# Antibody Fv variants against bacteriophage lambda head decoration protein D

The target was bacteriophage lambda head decoration protein D.

Target sequence: MTEFLAGSNRMNFPQPPQLFAGSLEVTTNRRQVADNLKFQQYEVIAIVADKIVKFDPEGDDGSEVAAGIIANSVDTTTATGVAGQWSGFYTGGDFNHAALVWPAALTTLAQRRAVFATTATIAISSVL

Starting Fv, numbered sequentially along each chain: VH: QVQLVQSGAEVKKPGASVKVSCKASGYTSTKGLIHWVRQAPGQGLEWMGRIKMELNLIKYAPRLQDRVTMTRDTSTSTVYMELSSLRSEDTAVYYCARSYMIPEYYWGQGTTVTVSS VL: DVVMTQSPLSLPVTLGQPASISCKSSQSLLLSHGKNSLNWFQQRPGQSPRRLIYWASNRASGVPDRFSGSGSGTDFTLKISRVEAEDVGVYYCMQSYDHLYTFGQGTRLEIK

Computed backbone of the complex, before any changes:
């Protein structure tokens, strides 16, 4: 009779947020990731000099323009990662904003929708 | 194709404040960063700070952060720079400049501020 | 603060001859995507500045071929292959690495 883990025989694991909020066509591309960066899965990204970089809403070199959503976590740092990696990223779809990783300054649905307002292939939505 | 038009020249006394406006026009007039850069007579350029108008995100040069305030009005695509507690060494031409998606970098015409007793 | 140091501060040049201006940064300006966050500006007498070079070596739109930028990390150079009368003015380097931008002291180019 040893079936109790930490207070119950059955544990409810948190469900990850649903990635897609609708049926808009999902499209992807691939690019090399810039050196010495870490990305979480579903992080909003920019493209500068043909490489994936951190999306920086306070930038002025192209990093302030969101280009998509990275499909997987990536580490190109010298300590724990591999430089020169390529990664897939979404270029189209209807995404649940709560499933994506955003810069700390962007916390509301309205702010997050504004990021992709001129990107016709990406919609940012809530799910119930 | 962005144009930046600044407010007119100002003469101020020491201890006063001055507020300079920079109106952006063009297709993407609310996008990018608006920088403020000043130039005292015969001197080089000094960066004062910048504002991301669209999101109201502001950074000030550390030397000036106690005296400079930047604000914006997105409905008119206008940024304001206010410098308080004016001194004679604040006499300068004050420029606004816009940077967006390299290589875009445009400058206003400059605003002369003279601080004299 | 990132300190930007230009040399020379005054540069008299004979018309038609080359000119070279050095800019040194107190820290590396190399970005993760391989470009350097270093800009060159020109200010003609009585005018607003204009950008000549971005990313250390890329000419801005409408800038003549005689202007070129080079360098990486902490050491950068602006070159003018053949100085023309319209090139008179003050030249500034500026770093944009860390959202807190700084200019060099300026180099005044004159025709001797």
């Amino acid at each position: 009779m040893t079936e109790f883990l930490a207070g119950s025989n059955r544990m409810n694991f948190p469900q990850p947020p649903q990635l897609f909020a609708g049926s808009l066509e999902v499209t992807t591309n691939r690019r090399q990731v810039a050196d010495n960066l870490k990305f979480q899965q579903y992080e909003v990204i920019a493209i500068v000099a043909d490489k994936i970089v951190k999306f920086d809403p306070e930038g002025d070199d192209g990093s302030e323009v969101a280009a998509g959503i990275i499909a997987n976590s990536v580490d190109t740092t010298t300590a724990t990662g591999v430089a020169g990696q390529w990664s897939g990223f979404y270029t189209g779809g209807d995404f649940n904003h709560a499933a994506l990783v955003w810069p700390a300054a962007l916390t509301t649905l309205a702010q997050r929708r504004a990021v992709f307002a001129t990107t016709a292939t990406i919609a940012i939505s809530s799910v119930l | 194709q962005v144009q930046l038009v600044q407010s007119g020249a100002e003469v101020k006394k020491p201890g006063a404040s001055v507020k300079v406006s920079c109106k952006a026009s063009g297709y993407t007039s609310t996008k990018g960063l608006i920088h403020w850069v000043r130039q005292a007579p015969g001197q080089g350029l000094e960066w004062m700070g910048r504002i991301k108008m669209e999101l109201n995100l502001i950074k000030y040069a550390p030397r000036l952060q106690d005296r400079v305030t930047m604000t914006r009005d997105t409905s008119t695509s206008t940024v304001y720079m206010e410098l308080s507690s004016l001194r004679s060494e604040d006499t300068a031409v004050y420029y606004c400049a816009r940077s967006y998606m390299i290589p875009e970098y445009y400058w206003g015409q400059g605003t002369t501020v003279t601080v004299s007793s | 603060d990132v300190v930007m140091t230009q040399s020379p501060l005054s540069l008299p040049v004979t018309l038609g001859q080359p000119a070279s201006i050095s800019c040194k940064s107190s820290q590396s300006l190399l970005l993760s995507h391989g470009k350097n966050s270093l800009n060159w500006f020109q200010q003609r007498p009585g005018q607003s500045p204009r950008r000549l070079i971005y990313w250390a070596s890329n000419r801005a739109s409408g800038v003549p071929d005689r202007f070129s930028g080079s360098g990486s990390g902490t050491d950068f150079t602006l070159k003018i292959s053949r100085v023309e009368a319209e090139d008179v003015g003050v030249y500034y380097c500026m770093q944009s690495y860390d959202h807190l931008y700084t200019f060099g002291q300026g180099t005044r180019l004159e025709i001797k």

All structures and binding outcomes below were predicted by computation, and none was measured.

## Light-chain H33→Y

Light-chain H33, in CDR-L1, rested against target V48, A49 and V53. The predicted consequence of replacing it with tyrosine was stronger binding, and this mutant became the incumbent. Y33 still packed against V48 and V53 and added a hydrogen bond to target D61, while heavy-chain L57 reached target A105. Tyrosine probably suited the site because its ring could cover hydrophobic strand residues while its hydroxyl reached an acidic loop.

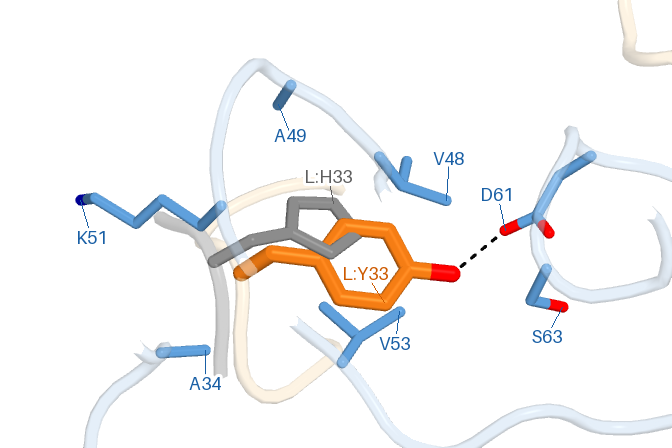
Light-chain H33→Y beside target V48, V53 and D61, with the old side chain gray, the new one orange and target residues blue. Each close-up shows one of several predicted models, with close polar atoms joined by dashes; some don't hold up in repeat predictions, and the text doesn't count them.

## Light-chain K35→N/H99→Y

Light-chain K35 only grazed target A49, whereas H99, in CDR-L3, hydrogen-bonded to target D56 and lay against E58. With both mutations, the complex was expected to form less readily, so the incumbent stayed. Neither new residue held a steady contact. Light-chain S32 gained a backbone hydrogen bond with target D35, but CDR-H2 lost packing at target P57, E58 and Q111. Losing the histidine's contacts was a plausible cause, although the mutations were not separated.

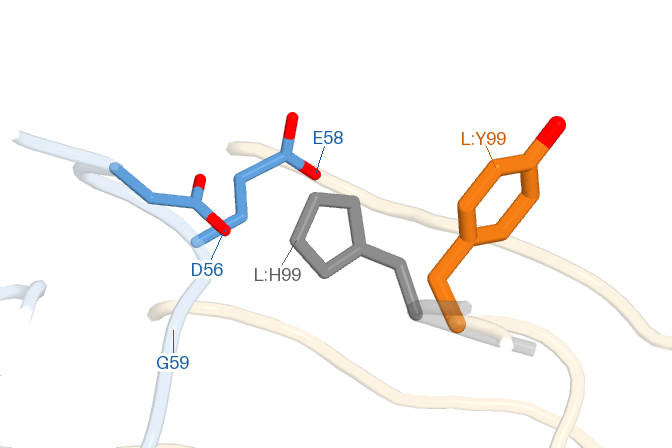
Light-chain H99→Y beside target D56, E58 and G59.

## Heavy-chain L33→T/M101→R

Heavy-chain L33, in CDR-H1, touched target D60. M101, in CDR-H3, packed against target V65 and hydrogen-bonded through its backbone to D60 and E64. This variant was a weaker predicted binder than the incumbent and was dropped. T33 barely reached the target, and R101 lost the backbone bond to D60 while keeping the other contacts. CDR-H2 contacts also rearranged. A looser fit around D60 may have outweighed any benefit of positive charge near this acidic loop.

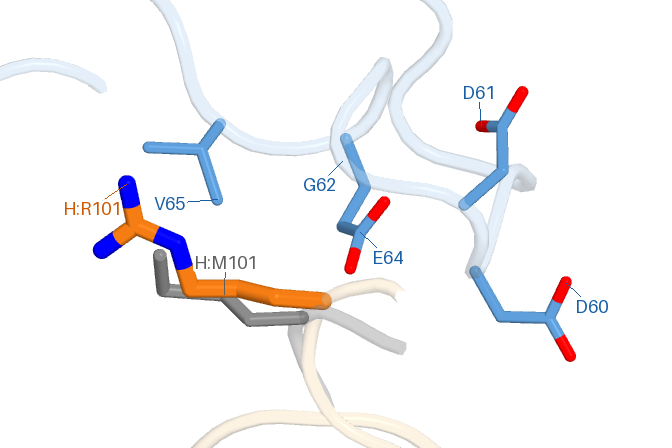
Heavy-chain M101→R beside target D60, E64 and V65.

## Heavy-chain L55→F/light-chain S32→N

Heavy-chain L55, in CDR-H2, contacted target Q111, and light-chain S32, in CDR-L1, contacted target L37. Together the mutations strengthened predicted binding, and both were carried forward. F55 spread across target P57, L106 and the helical residues Q111 and A114. N32 kept L37 and added packing on target A34 and a backbone hydrogen bond with D35. The broad aromatic ring probably covered a largely nonpolar patch that leucine had reached only at its edge.

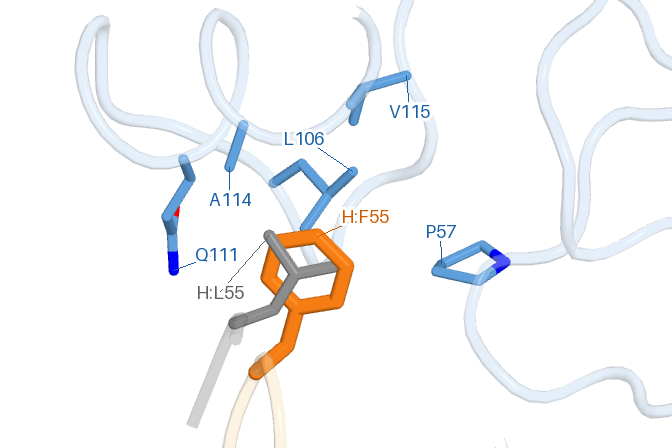
Heavy-chain L55→F beside target P57, L106, Q111 and A114.

## Heavy-chain L33→Y

In the new incumbent, heavy-chain L33 lay against target E58 and D60. With tyrosine there, the complex was predicted to form less readily, and leucine was retained. Y33 hydrogen-bonded to the backbone of target E58 and G59, but heavy-chain R50 moved its salt bridge from E58 to D60, and heavy-chain F55 lost target P57. The larger side chain apparently disturbed its neighbours more than its new bonds could repay.

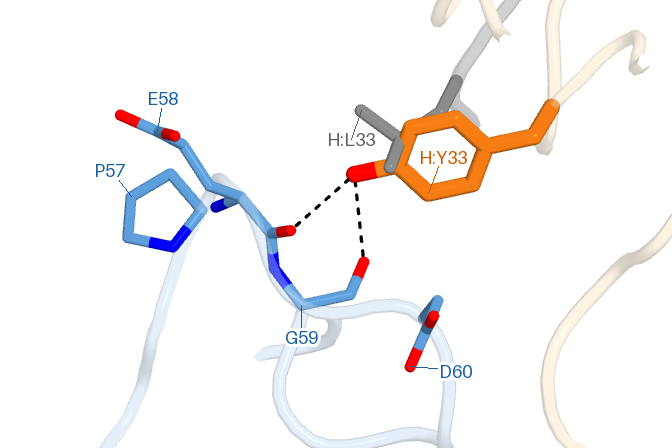
Heavy-chain L33→Y beside target E58, G59 and D60.

## Light-chain Y33→G/H99→Y

Light-chain Y33 covered target V48, A49 and V53 and bonded to D61, while light-chain H99 engaged target D56 and E58. The mutant was modelled as a far weaker binder than the incumbent and was discarded. G33 had no steady contact, whereas Y99 this time retained the D56 hydrogen bond and E58 packing. Light-chain N32 lost its bond with target D35, and heavy-chain K59 its salt bridge with E58. Removal of the ring at position 33 seemed the likelier cause, but it was not tested alone.

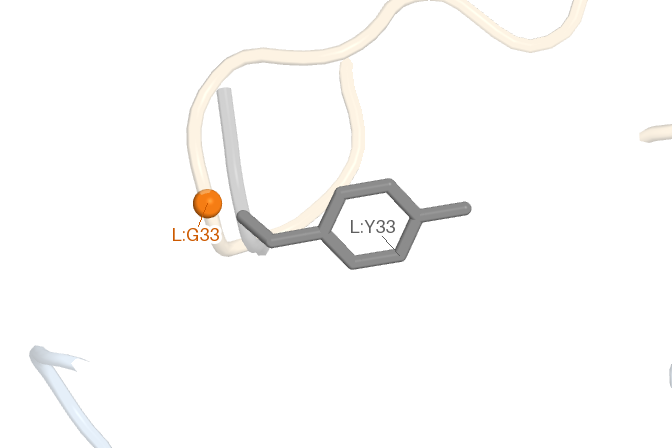
Light-chain Y33→G, with the previous binder superimposed on the new pose.

## Heavy-chain M101→D/light-chain N32→R

Heavy-chain M101 contacted target D60, E64 and V65, and light-chain N32 contacted target A34, D35 and L37. The computed effect of the pair was weakened binding, and neither mutation was kept. D101 preserved the methionine's contacts but placed a negative charge near E64. R32 kept L37 and bonded to the backbone of target N36, giving up A34 and D35. The heavy-chain K59 salt bridge also disappeared. Charge repulsion and the altered CDR-L1 fit could each have contributed.

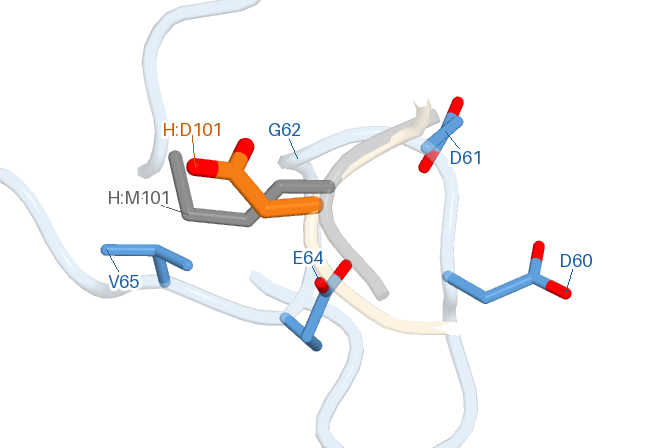
Heavy-chain M101→D beside target D60, E64 and V65.

## Heavy-chain F55→L

This reversion removed the heavy-chain ring that lay across target P57, L106, Q111 and A114. The complex was expected to form less readily, so F55 stayed. Leucine only brushed P57, and heavy-chain L57 lost target A105. Because light-chain N32 was unchanged, this mutant isolated a contribution from phenylalanine, most likely through its wider nonpolar coverage.

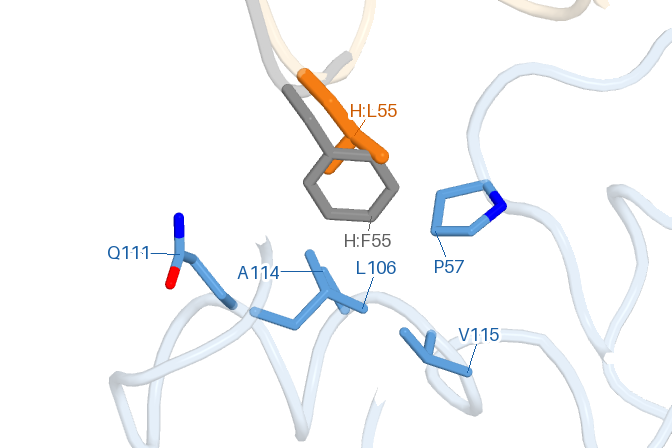
Heavy-chain F55→L beside target P57, L106, Q111 and A114.

## Heavy-chain L57→T/light-chain Y33→L

Heavy-chain L57, in CDR-H2, packed against target P57, E58 and A105, while light-chain Y33 linked the target's V48 patch to D61. The variant was a far weaker predicted binder, and the incumbent stood. No reliable pose emerged, so contacts could not explain the result or divide it between the mutations.

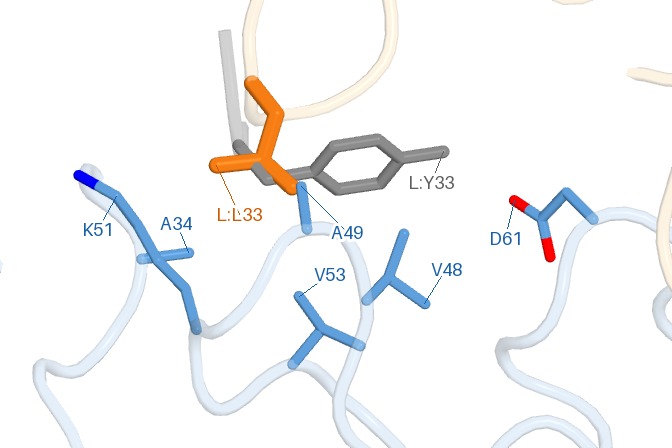
Light-chain Y33→L shown with target V48, V53 and D61.

## Heavy-chain I102→Y/light-chain Y33→I

Heavy-chain I102, in CDR-H3, shared a backbone hydrogen bond with target D60 and touched D61. Light-chain Y33 met target V48, A49, V53 and D61. The mutations weakened modelled binding and were not adopted. Y102 kept the isoleucine's contacts and added packing on D60, but I33 retained only V48. The loss probably arose at light-chain position 33, where isoleucine lacked both the reach and the hydroxyl of tyrosine.

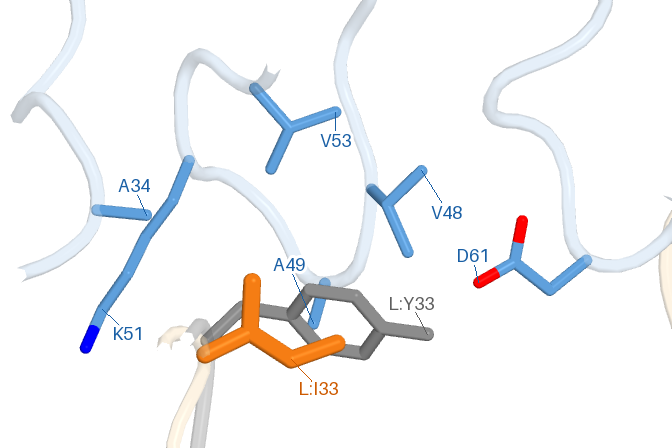
Light-chain Y33→I beside target V48, A49, V53 and D61.

## Heavy-chain F55→Q/light-chain Y33→L

Heavy-chain F55 occupied the patch around target P57 and L106, and light-chain Y33 the patch around target V48 and V53. The mutant complex was predicted to form less readily, leaving the incumbent in place. The Fv adopted a different pose, with Q55 making no stable contact and light-chain L33 lying against target T119. This suggested that the rings together helped set the binder's orientation.

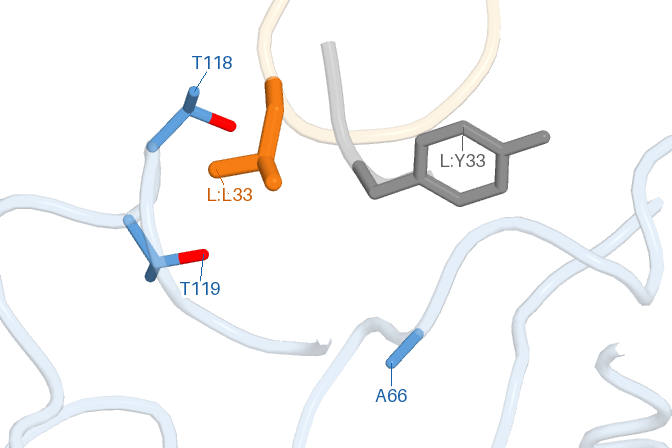
Light-chain Y33→L beside target A66, T118 and T119, with the previous binder superimposed on the new pose.

## Light-chain N32→S/H99→K

Light-chain N32 touched target A34, D35 and L37, and light-chain H99 touched target D56 and E58. Predicted binding was about the same as for the incumbent, which was retained. S32 lost A34 but kept L37 and the D35 backbone bond, which therefore did not require asparagine. K99 instead packed against target G59 and formed a salt bridge with D61, perhaps offsetting the loss of the histidine's contacts and of the heavy-chain K59 salt bridge.

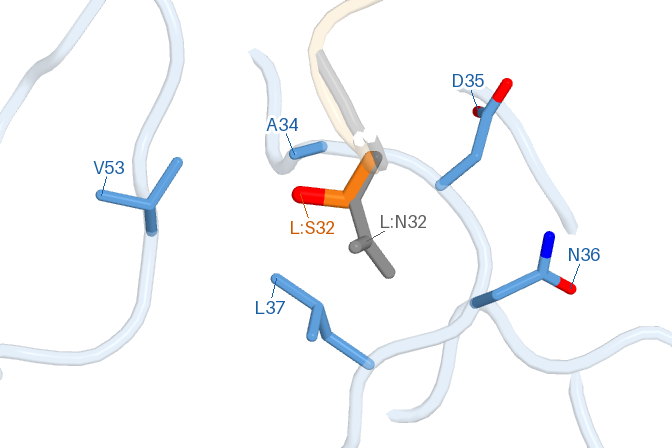
Light-chain N32→S beside target A34, D35 and L37.

## Heavy-chain M101→K/I102→H

Both heavy-chain residues bonded to the backbone of target D60, with M101 also contacting target E64 and V65, and I102 target D61. The mutations roughly preserved predicted binding and were not carried forward. K101 reproduced the methionine's contacts, while H102 kept D61 but lost its backbone bond. Lysine was probably tolerated because position 101 hydrogen-bonded through its main chain, and a long aliphatic stem could still meet V65.

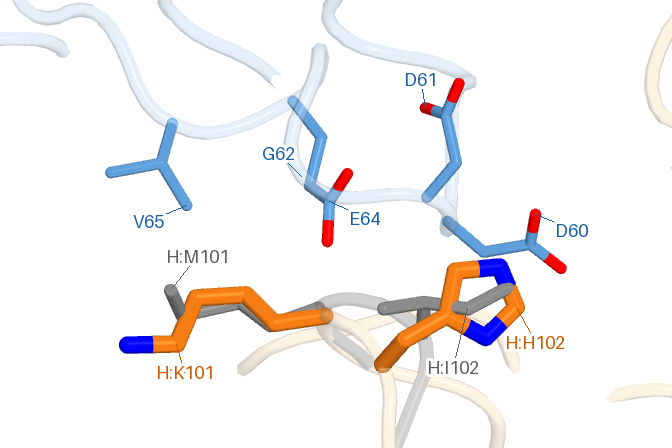
Heavy-chain M101→K/I102→H beside target D60, D61, E64 and V65.

## Heavy-chain P103→K/light-chain Y101→R

Heavy-chain P103, in CDR-H3, had no lasting target contact, and light-chain Y101, in CDR-L3, hydrogen-bonded to target D60. With these mutations the complex was expected to form more readily, and the mutant became the incumbent. R101 replaced the neutral hydrogen bond with a salt bridge to D60, while K103 made no steady contact. The charge pair was the likeliest explanation, although K103 could have altered loop shape or long-range attraction.

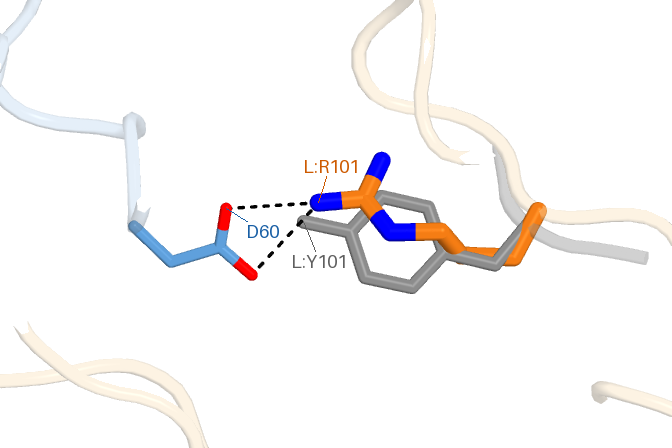
Light-chain Y101→R beside target D60.

## Heavy-chain L55→F/P103→K with light-chain S32→N/H33→Y/Y101→R

This combination was the best overall. Its interface was modelled with confidence, and its predicted binding was far stronger than that of the starting Fv.

Final sequence: VH: QVQLVQSGAEVKKPGASVKVSCKASGYTSTKGLIHWVRQAPGQGLEWMGRIKMEFNLIKYAPRLQDRVTMTRDTSTSTVYMELSSLRSEDTAVYYCARSYMIKEYYWGQGTTVTVSS VL: DVVMTQSPLSLPVTLGQPASISCKSSQSLLLNYGKNSLNWFQQRPGQSPRRLIYWASNRASGVPDRFSGSGSGTDFTLKISRVEAEDVGVYYCMQSYDHLRTFGQGTRLEIK

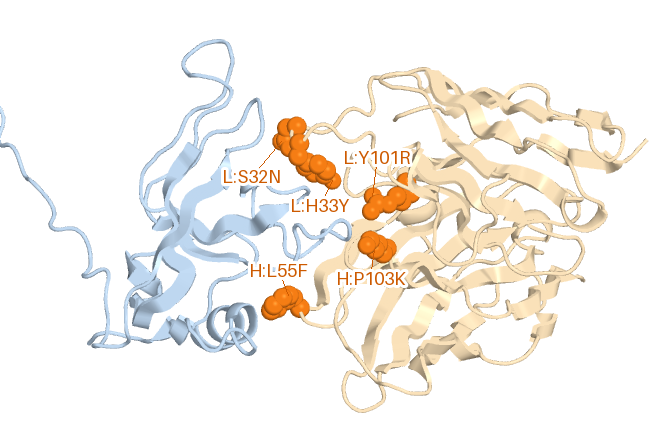
The whole final complex, with the target pale blue, the binder pale orange and side chains that differ from the start as orange spheres.

## What the predictions favored

The predictions favored positive charges and hydrogen-bond partners around the target's acidic loop from D56 to E64. Heavy-chain R50 and K59 paired with target E58, and light-chain R101 with target D60. Heavy-chain S99 and the backbone at heavy-chain positions 101 and 102 also held D60, while light-chain H99 bonded to target D56.

Aromatic residues were favored on either side of this loop: phenylalanine at heavy-chain 55 for the target patch of P57, L106, Q111 and A114, and tyrosine at light-chain 33 to cover target V48 and V53 while bonding to D61. Leucine was preferred to the bulkier tyrosine at heavy-chain 33.

The clearest change to avoid was replacing either aromatic ring with a smaller, nonaromatic side chain. Aspartate at heavy-chain 101, threonine at heavy-chain 33 or 57 and tyrosine at light-chain 99 also appeared in weaker predicted binders, though only alongside other mutations. Added positive charge was not enough in itself, and seemed most useful where it formed a salt bridge without displacing existing contacts.